Scientist: The target is a Rieske domain-containing protein from Hyphomicrobiales, and the site is largely nonpolar, spread over strands, helices and loops. A binder has to cover those greasy side chains while accommodating the backbone groups and charges around them.

The target sequence is: MTMIDRPWIGIGRIEDIPQLGARRIEAGYMTIGLFRTAGDEVFAIEDKCPHKGGPLSQGIVHDGCVTCPLHNMVISLTTGETQGPDEGTVRTFRTRIQDGEIQLSGEDLAAAANAVRAA

The starting nanobody is: EVQLVESGGGLVQPGGSLRLSCAASGFWVRFLSVGWFRQAPGQEREFVALIEGPEGRTDYSDSAKGRFTISRDNAKNTVYLQMNSLKPEDTGVYFCAAVYHRTTVREPEEFDYWGQGTQVTVSS

The predicted pose of the binder on its target:
Amino acid sequence: MTMIDRPWIGIGRIEDIPQLGARRIEAGYMTIGLFRTAGDEVFAIEDKCPHKGGPLSQGIVHDGCVTCPLHNMVISLTTGETQGPDEGTVRTFRTRIQDGEIQLSGEDLAAAANAVRAA
Amino acid sequence: EVQLVESGGGLVQPGGSLRLSCAASGFWVRFLSVGWFRQAPGQEREFVALIEGPEGRTDYSDSAKGRFTISRDNAKNTVYLQMNSLKPEDTGVYFCAAVYHRTTVREPEEFDYWGQGTQVTVSS
């Protein structure tokens, strides 16, 4: 086995996410939202709004952002940071698309797993 | 790092059943490729079954098809191998193995994490 295998984790196909829509992936105690933009970019963030934990995957995807359905908080899909006067951040996962397969950074998934245990 | 602990092995008569468990820690089984391998004395490790990725795709060796079922419980972070219609040829040490999920993996060399193994003995 190689010591430099990059752990990019295949999680599905881009065709399974509607444009300007989202798909949830439940990873046991954490849920990840996958968001597809009009330009067919896919972004992955924790499916939990910073305010009260609302499901961002049910929000409106627009302009590289998602708007939370419960309190209209706007979250950048690339940075996980709230936009405008609101405060809060959402965990992000680096993504790439290779031959139509959506892949997430294994390093980012491991970091999320470790953070949940520490809390 | 991923740690794997197998359980459920034992002595069983031909035609009997056993359920093996592979409890994982350190990462999410949903984002792993997790396989079962077995090794009889004097033999190389042999692929038995695989469950992989968020969709839970499965694959089986020819000898396991129709008799064994691999499954998982993401909430318990555990992978199972249900073995039915056991034969003496199924005797061996069964290892759970895992690697960060990628496209289909069947070879032992492609797995980074291994459990210690659990003995399965099928005899009269």
């Amino acid at each position: 086995m190689t010591m430099i295998d990059r752990p990019w984790i295949g999680i599905g196909r881009i065709e399974d996410i509607p444009q300007l829509g989202a798909r949830r992936i439940e990873a046991g105690y954490m849920t990840i939202g996958l968001f597809r933009t009009a330009g067919d970019e896919v972004f992955a963030i924790e499916d939990k709004c910073p305010h009260k934990g609302g499901p961002l995957s049910q929000g409106i995807v627009h302009d590289g952002c998602v708007t939370c359905p419960l309190h209209n908080m706007v979250i950048s899909l690339t940075t996980g940071e709230t936009q405008g006067p609101d405060e809060g951040t959402v965990r992000t996962f680096r993504t790439r698309i290779q031959d139509g397969e959506i892949q997430l950074s294994g390093e980012d998934l491991a970091a999320a797993a470790n953070a949940v245990r520490a809390a | 790092e991923v740690q794997l602990v197998e359980s459920g092995g034992g002595l069983v008569q031909p035609g009997g059943s056993l359920r093996l468990s592979c409890a994982a820690s350190g990462f999410w089984v949903r984002f792993l490729s997790v396989g079962w391998f077995r090794q009889a004395p004097g033999q190389e490790r042999e692929f038995v079954a695989l469950i992989e990725g968020p969709e839970g795709r499965t694959d089986y060796s020819d000898s396991a098809k129709g008799r064994f079922t691999i499954s998982r419980d993401n909430a318990k972070n555990t992978v199972y191998l249900q073995m039915n219609s056991l034969k003496p040829e199924d005797t061996g040490v069964y290892f759970c193995a895992a690697v960060y999920h990628r496209t289909t993996v069947r070879e032992p060399e492609e797995f980074d994490y291994w459990g210690q193994g659990t003995q399965v003995t099928v005899s009269s």

How do they meet?

Colleague: Every structure and outcome here is a computed prediction, untested by experiment. In the binder's CDR1 loop, Phe27 rests on target Leu109 and Ala110, beside binder Trp28, Arg30 and Phe31, which also make contact. Pro54 in CDR2 touches target Ile11, while Tyr100 and His101 in CDR3 lie along the target stretch from Pro7 to Gly10. This design is our initial baseline.

Scientist: How does the F27R+F31M+T103V mutant bind compared with it?

Colleague: It is predicted to bind more weakly. In the baseline, binder Phe31 sits among target Ile9, Ile11, Ile25, Ala27, Ile32 and Leu109, while binder Thr103 has no steady partner. The mutant cannot be placed reliably. Removing both rings from a nonpolar surface is a plausible cause, but no substitution can be blamed individually.

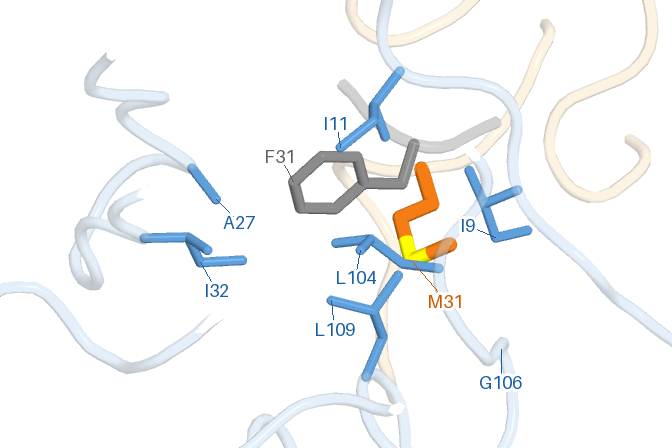
F31M is overlaid on the earlier pose near target Ile9, Ile11, Ile32 and Leu109, with the old side chain gray, the new one orange and the target's residues blue. In every panel, a dashed line is a polar contact in that particular model; the text goes by what most predictions agree on, which may be fewer bonds.

Scientist: Does G26Y+W28V+D112W cost us any binding?

Colleague: Yes, predicted binding falls. Binder Trp28 normally lies against target Ala27, Tyr29, Met30, Ala112 and Ala113, and hydrogen-bonds to the backbone of target Leu109. Binder Gly26 only grazes target Arg117, and binder Asp112 makes no lasting contact. Valine probably cannot span what tryptophan does, though the mutant's pose is uncertain and the other substitutions may contribute.

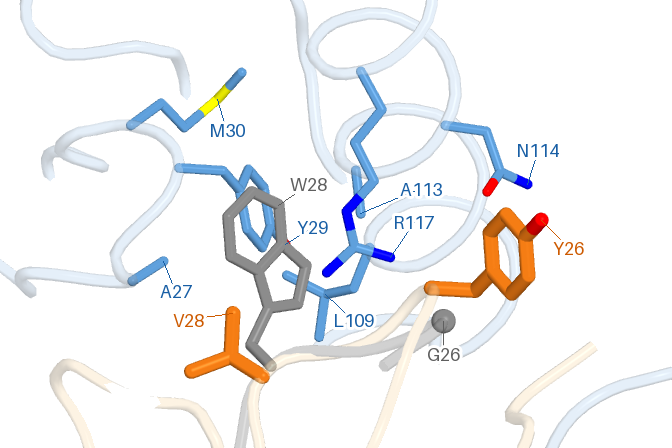
W28V and G26Y are shown with target Ala27, Tyr29, Met30, Leu109 and Arg117.

Scientist: What does Y100L do to target engagement?

Colleague: It probably weakens it. Binder Tyr100 leans on target Pro7 and Ile9, and no dependable pose emerges with leucine. Aromatic faces often stack well against proline, so a branched side chain may have the wrong shape despite being hydrophobic.

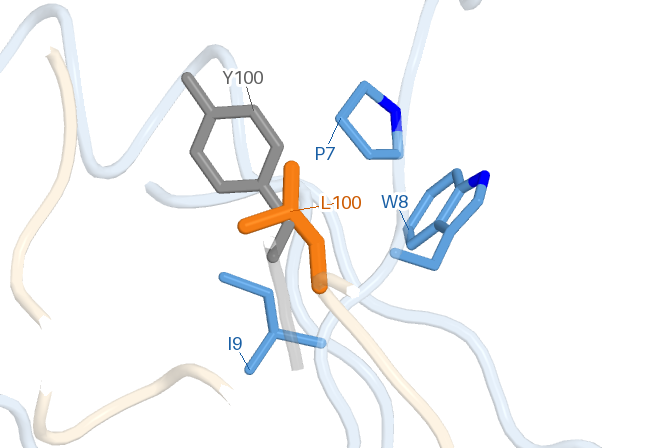
Y100L is shown beside target Pro7, Trp8 and Ile9.

Scientist: Does W28P+E55D+H101Y bind more tightly or more loosely than the baseline?

Colleague: More loosely, by prediction, and its new contacts are unresolved. In the baseline, binder His101 touches target Gly10 and binder Glu55 has no consistent partner. Proline removes the large indole ring of binder Trp28 and constrains the loop backbone. Either could hurt, but this mutant does not separate the substitutions.

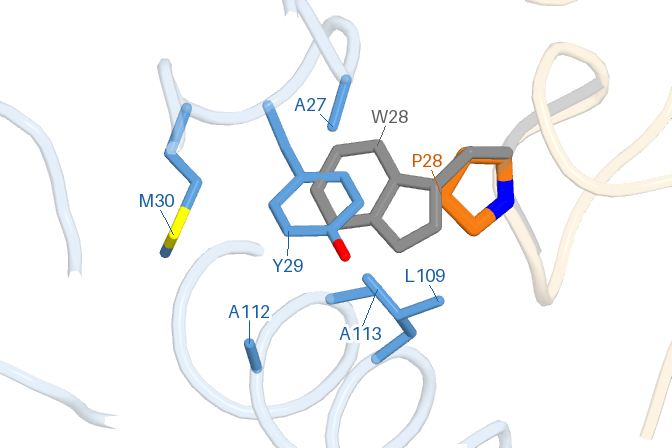
W28P is shown with target Ala27, Tyr29, Met30, Leu109 and Ala113.

Scientist: Should W28A be avoided?

Colleague: Yes, computed binding drops, and the mutant has no well-defined placement. This substitution isolates binder Trp28. Alanine's methyl group presumably cannot bridge from target Ala27 and Met30 to the helix carrying target Ala112 and Ala113, and it offers no hydrogen bond.

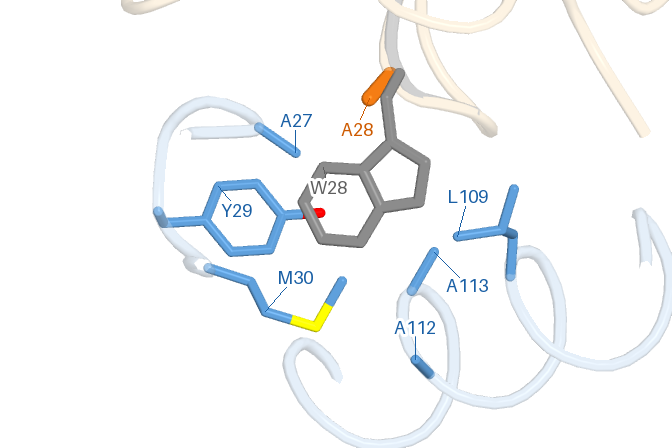
W28A is overlaid on the earlier pose among target Ala27, Met30, Ala112 and Ala113.

Scientist: What happens if we go with W28K+R57T+H101R?

Colleague: Binding is expected to weaken, with no trustworthy pose to inspect. Binder Arg57 has no regular contact to lose, whereas binder Trp28 and His101 both touch uncharged parts of the target. Burying lysine or arginine there would likely cost hydration with little in return, although their separate effects are unknown.

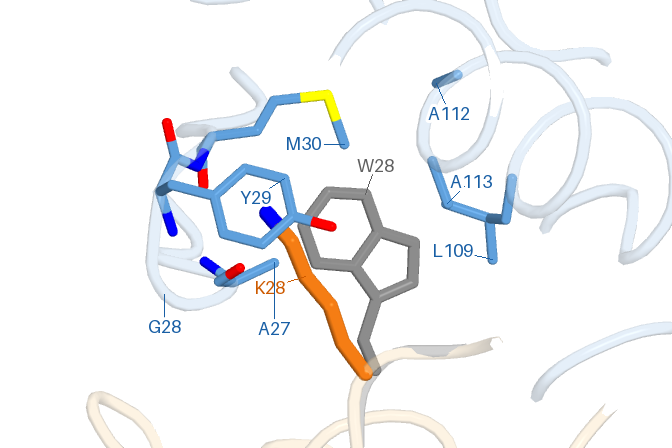
W28K is overlaid on the earlier pose near target Ala27, Gly28, Tyr29, Met30 and Leu109.

Scientist: How does G26E compare with the baseline?

Colleague: Its modelled binding is weaker. Binder Gly26 just brushes target Arg117, so one might imagine glutamate forming a salt bridge, but the mutant finds no convincing pose. Glycine may allow a loop shape that other residues disfavor; the contacts alone do not settle it.

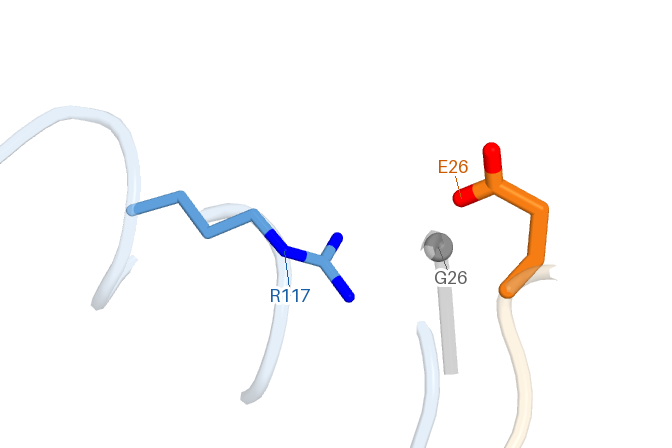
G26E is shown with target Arg117.

Scientist: Is there a cost to F111M?

Colleague: Yes, a predicted loss of binding. Binder Phe111 has no stable contact with the target and the mutant's placement is uncertain, so contacts do not explain this. Perhaps the ring supports CDR3 from within the nanobody.

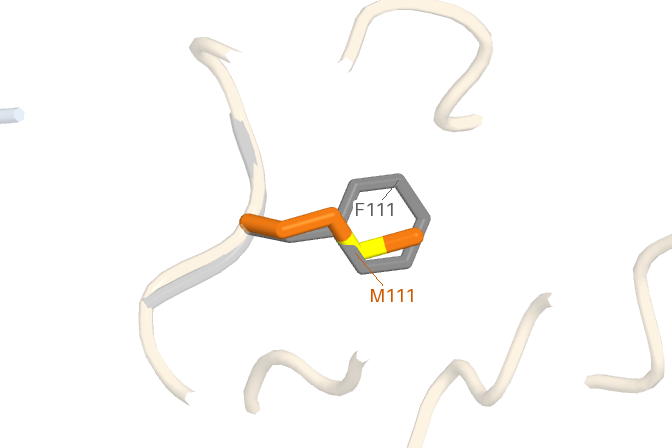
F111M is overlaid on the earlier pose, with no target residue close enough to draw.

Scientist: Predict the consequence of R30T for engagement.

Colleague: Probably much stronger engagement, and this mutant becomes the baseline. Binder Arg30 lies against target Glu26 and hydrogen-bonds to its backbone; Thr30 instead nestles against target Ala27. Elsewhere, binder Pro54 gains contact with target Ile25, and binder His101 forms a backbone-to-backbone hydrogen bond with target Gly10. The shorter side chain may let the other loops sit closer.

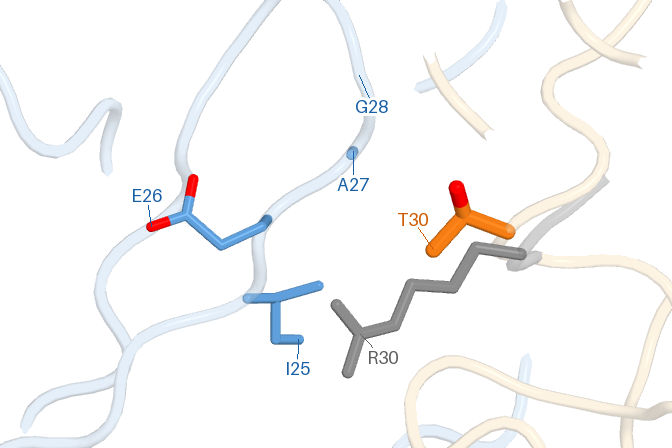
R30T is shown beside target Ile25, Glu26, Ala27 and Gly28.

Scientist: Is binding tighter or looser when H101Y is added?

Colleague: Neither; it is predicted to be about the same, so the baseline keeps histidine. Binder Tyr101 covers target Ile9 as well as Gly10, and binder Trp28 gains packing against target Leu109, but the backbone hydrogen bond to target Gly10 disappears. The gains and the loss may cancel.

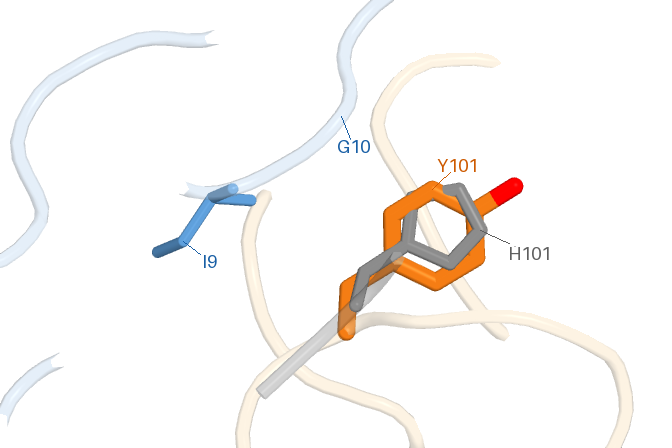
H101Y is shown with target Ile9 and Gly10.

Scientist: Should we avoid Y100F?

Colleague: No, it boosts predicted binding and joins R30T in the baseline. Binder Phe100 keeps the ring against target Pro7 and Ile9. Binder Trp28 adds packing with target Gly28 and Leu109, binder Thr30 trades target Ala27 for a hydrogen bond to the target's Glu26 backbone, and binder His101 stops packing against target Gly10. Dropping the hydroxyl may let the interface settle differently, since the ring's own partners are unchanged.

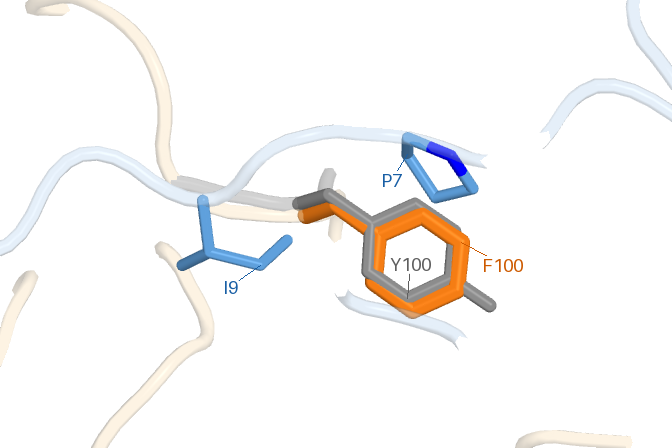
Y100F is shown with target Pro7 and Ile9.

Scientist: What happens to binding with E55D?

Colleague: It is roughly unchanged in the prediction, and glutamate stays. In this baseline, binder Glu55 forms a salt bridge with target Arg23 but also sits near the like charge of target Asp16. The shorter aspartate keeps the bridge without that close approach, which suggests the repulsion costs little.

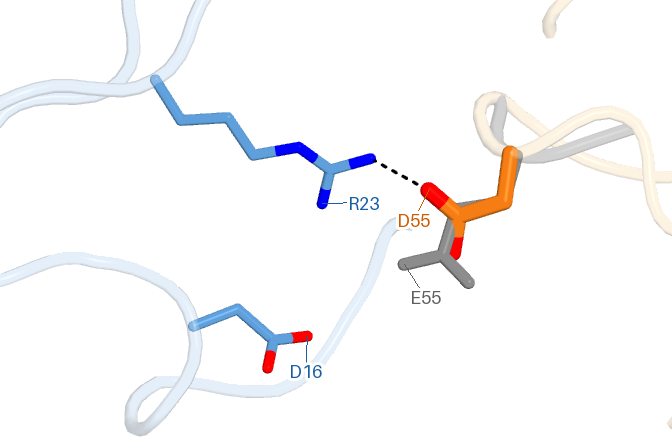
E55D is shown with target Asp16 and Arg23.

Scientist: Describe how W28L+F31V+F100N binds relative to the baseline.

Colleague: Far more weakly, according to the prediction, and without a reliable pose. Binder Trp28 reaches across to the target helix, binder Phe31 covers the target's isoleucine cluster, and binder Phe100 meets target Pro7 and Ile9. Leucine and valine are smaller and asparagine is polar, so much of that nonpolar coverage probably goes. Each substitution's share is unknown.

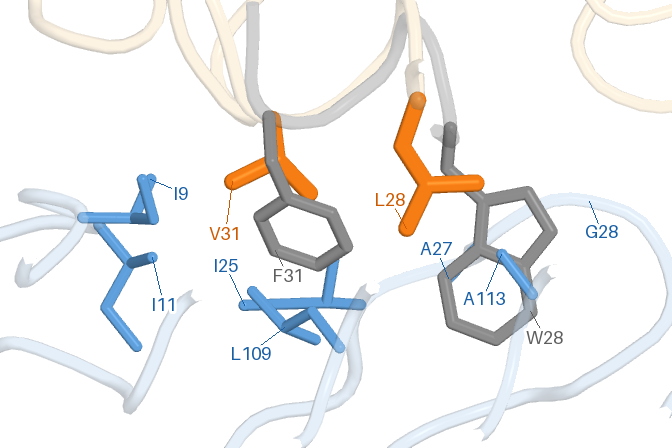
W28L and F31V are overlaid on the earlier pose near target Ile9, Ile11, Ile25, Ala27 and Leu109.

Scientist: Does P54V+F100Y+H101Y cost us anything?

Colleague: No, it gains predicted binding and becomes the baseline. Binder Val54 touches target Ile11 and Ile25, as proline does. Binder Tyr100 keeps target Pro7, leaves Ile9, and both packs against and hydrogen-bonds to target Arg6. Binder Tyr101 covers target Ile9 and Gly10 in place of the backbone hydrogen bond, while binder Phe31 loses target Ile32.

Taken singly in earlier baselines, tyrosine is neutral at binder position 101 and behind phenylalanine at 100. The tyrosines may cooperate, one covering target Ile9 as the other reaches Arg6, or valine may supply the gain. No mutant distinguishes these explanations.

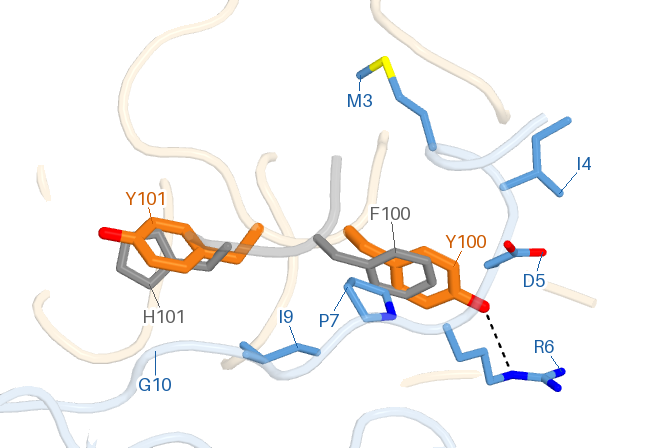
F100Y and H101Y are shown with target Arg6, Pro7, Ile9 and Gly10.

Scientist: What do you expect W28Y to do to engagement?

Colleague: Probably weaken it greatly, so tryptophan stays. Binder Tyr28 retains target Ala27, Gly28, Met30, Ala112 and Ala113, and hydrogen-bonds to the backbones of those helical alanines, but loses target Tyr29 and Leu109. The backbone of binder Gly26 also loses its hydrogen bond to target Asn114. Binder Thr30 and Phe31 regain target Ala27 and Ile32, respectively. The added contacts apparently cannot replace the fit of the broader indole.

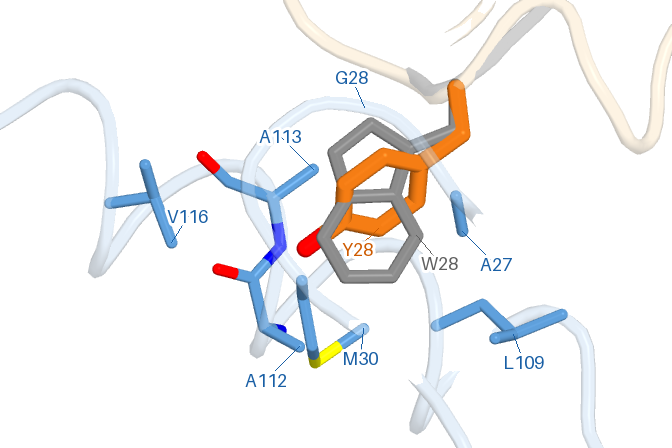
W28Y is shown with target Ala27, Met30, Leu109, Ala112 and Ala113.

Scientist: Which design ranks highest overall?

Colleague: The one carrying R30T+P54V+H101Y, with binder position 100 back at its starting tyrosine. It is predicted to bind far better than the start, and its interface is modelled with confidence.

Its sequence is: EVQLVESGGGLVQPGGSLRLSCAASGFWVTFLSVGWFRQAPGQEREFVALIEGVEGRTDYSDSAKGRFTISRDNAKNTVYLQMNSLKPEDTGVYFCAAVYYRTTVREPEEFDYWGQGTQVTVSS

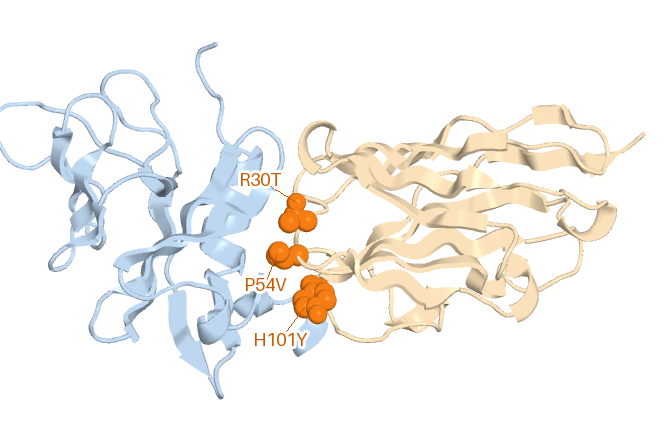
The final complex is shown with the target pale blue, the binder pale orange and the side chains that differ from the start as orange spheres.

Scientist: So what does this target want from a binder?

Colleague: The predictions favor an aromatic CDR1. Binder Trp28 has the clearest support, bridging the target's Ala27 to Met30 segment and the helix around Leu109. Binder Phe27 and Phe31 cover neighboring nonpolar surface, though neither is varied alone. Beside them, the binder does better with glycine than glutamate at 26, and much better with compact threonine than arginine at 30.

Further along the binder, the predictions favor a small nonpolar residue at 54 against target Ile11 and Ile25, and accept either acidic residue at 55 opposite target Arg23. Binder position 100 suits an aromatic ring against target Pro7, and the best design pairs tyrosines at 100 and 101 with Val54.

They argue against shrinking the binder's interface rings, putting leucine at 100, or assuming that binder Phe111 is free to change because it lacks a target contact. At binder position 28, even another aromatic ring with new hydrogen bonds is predicted to be a poor trade for tryptophan.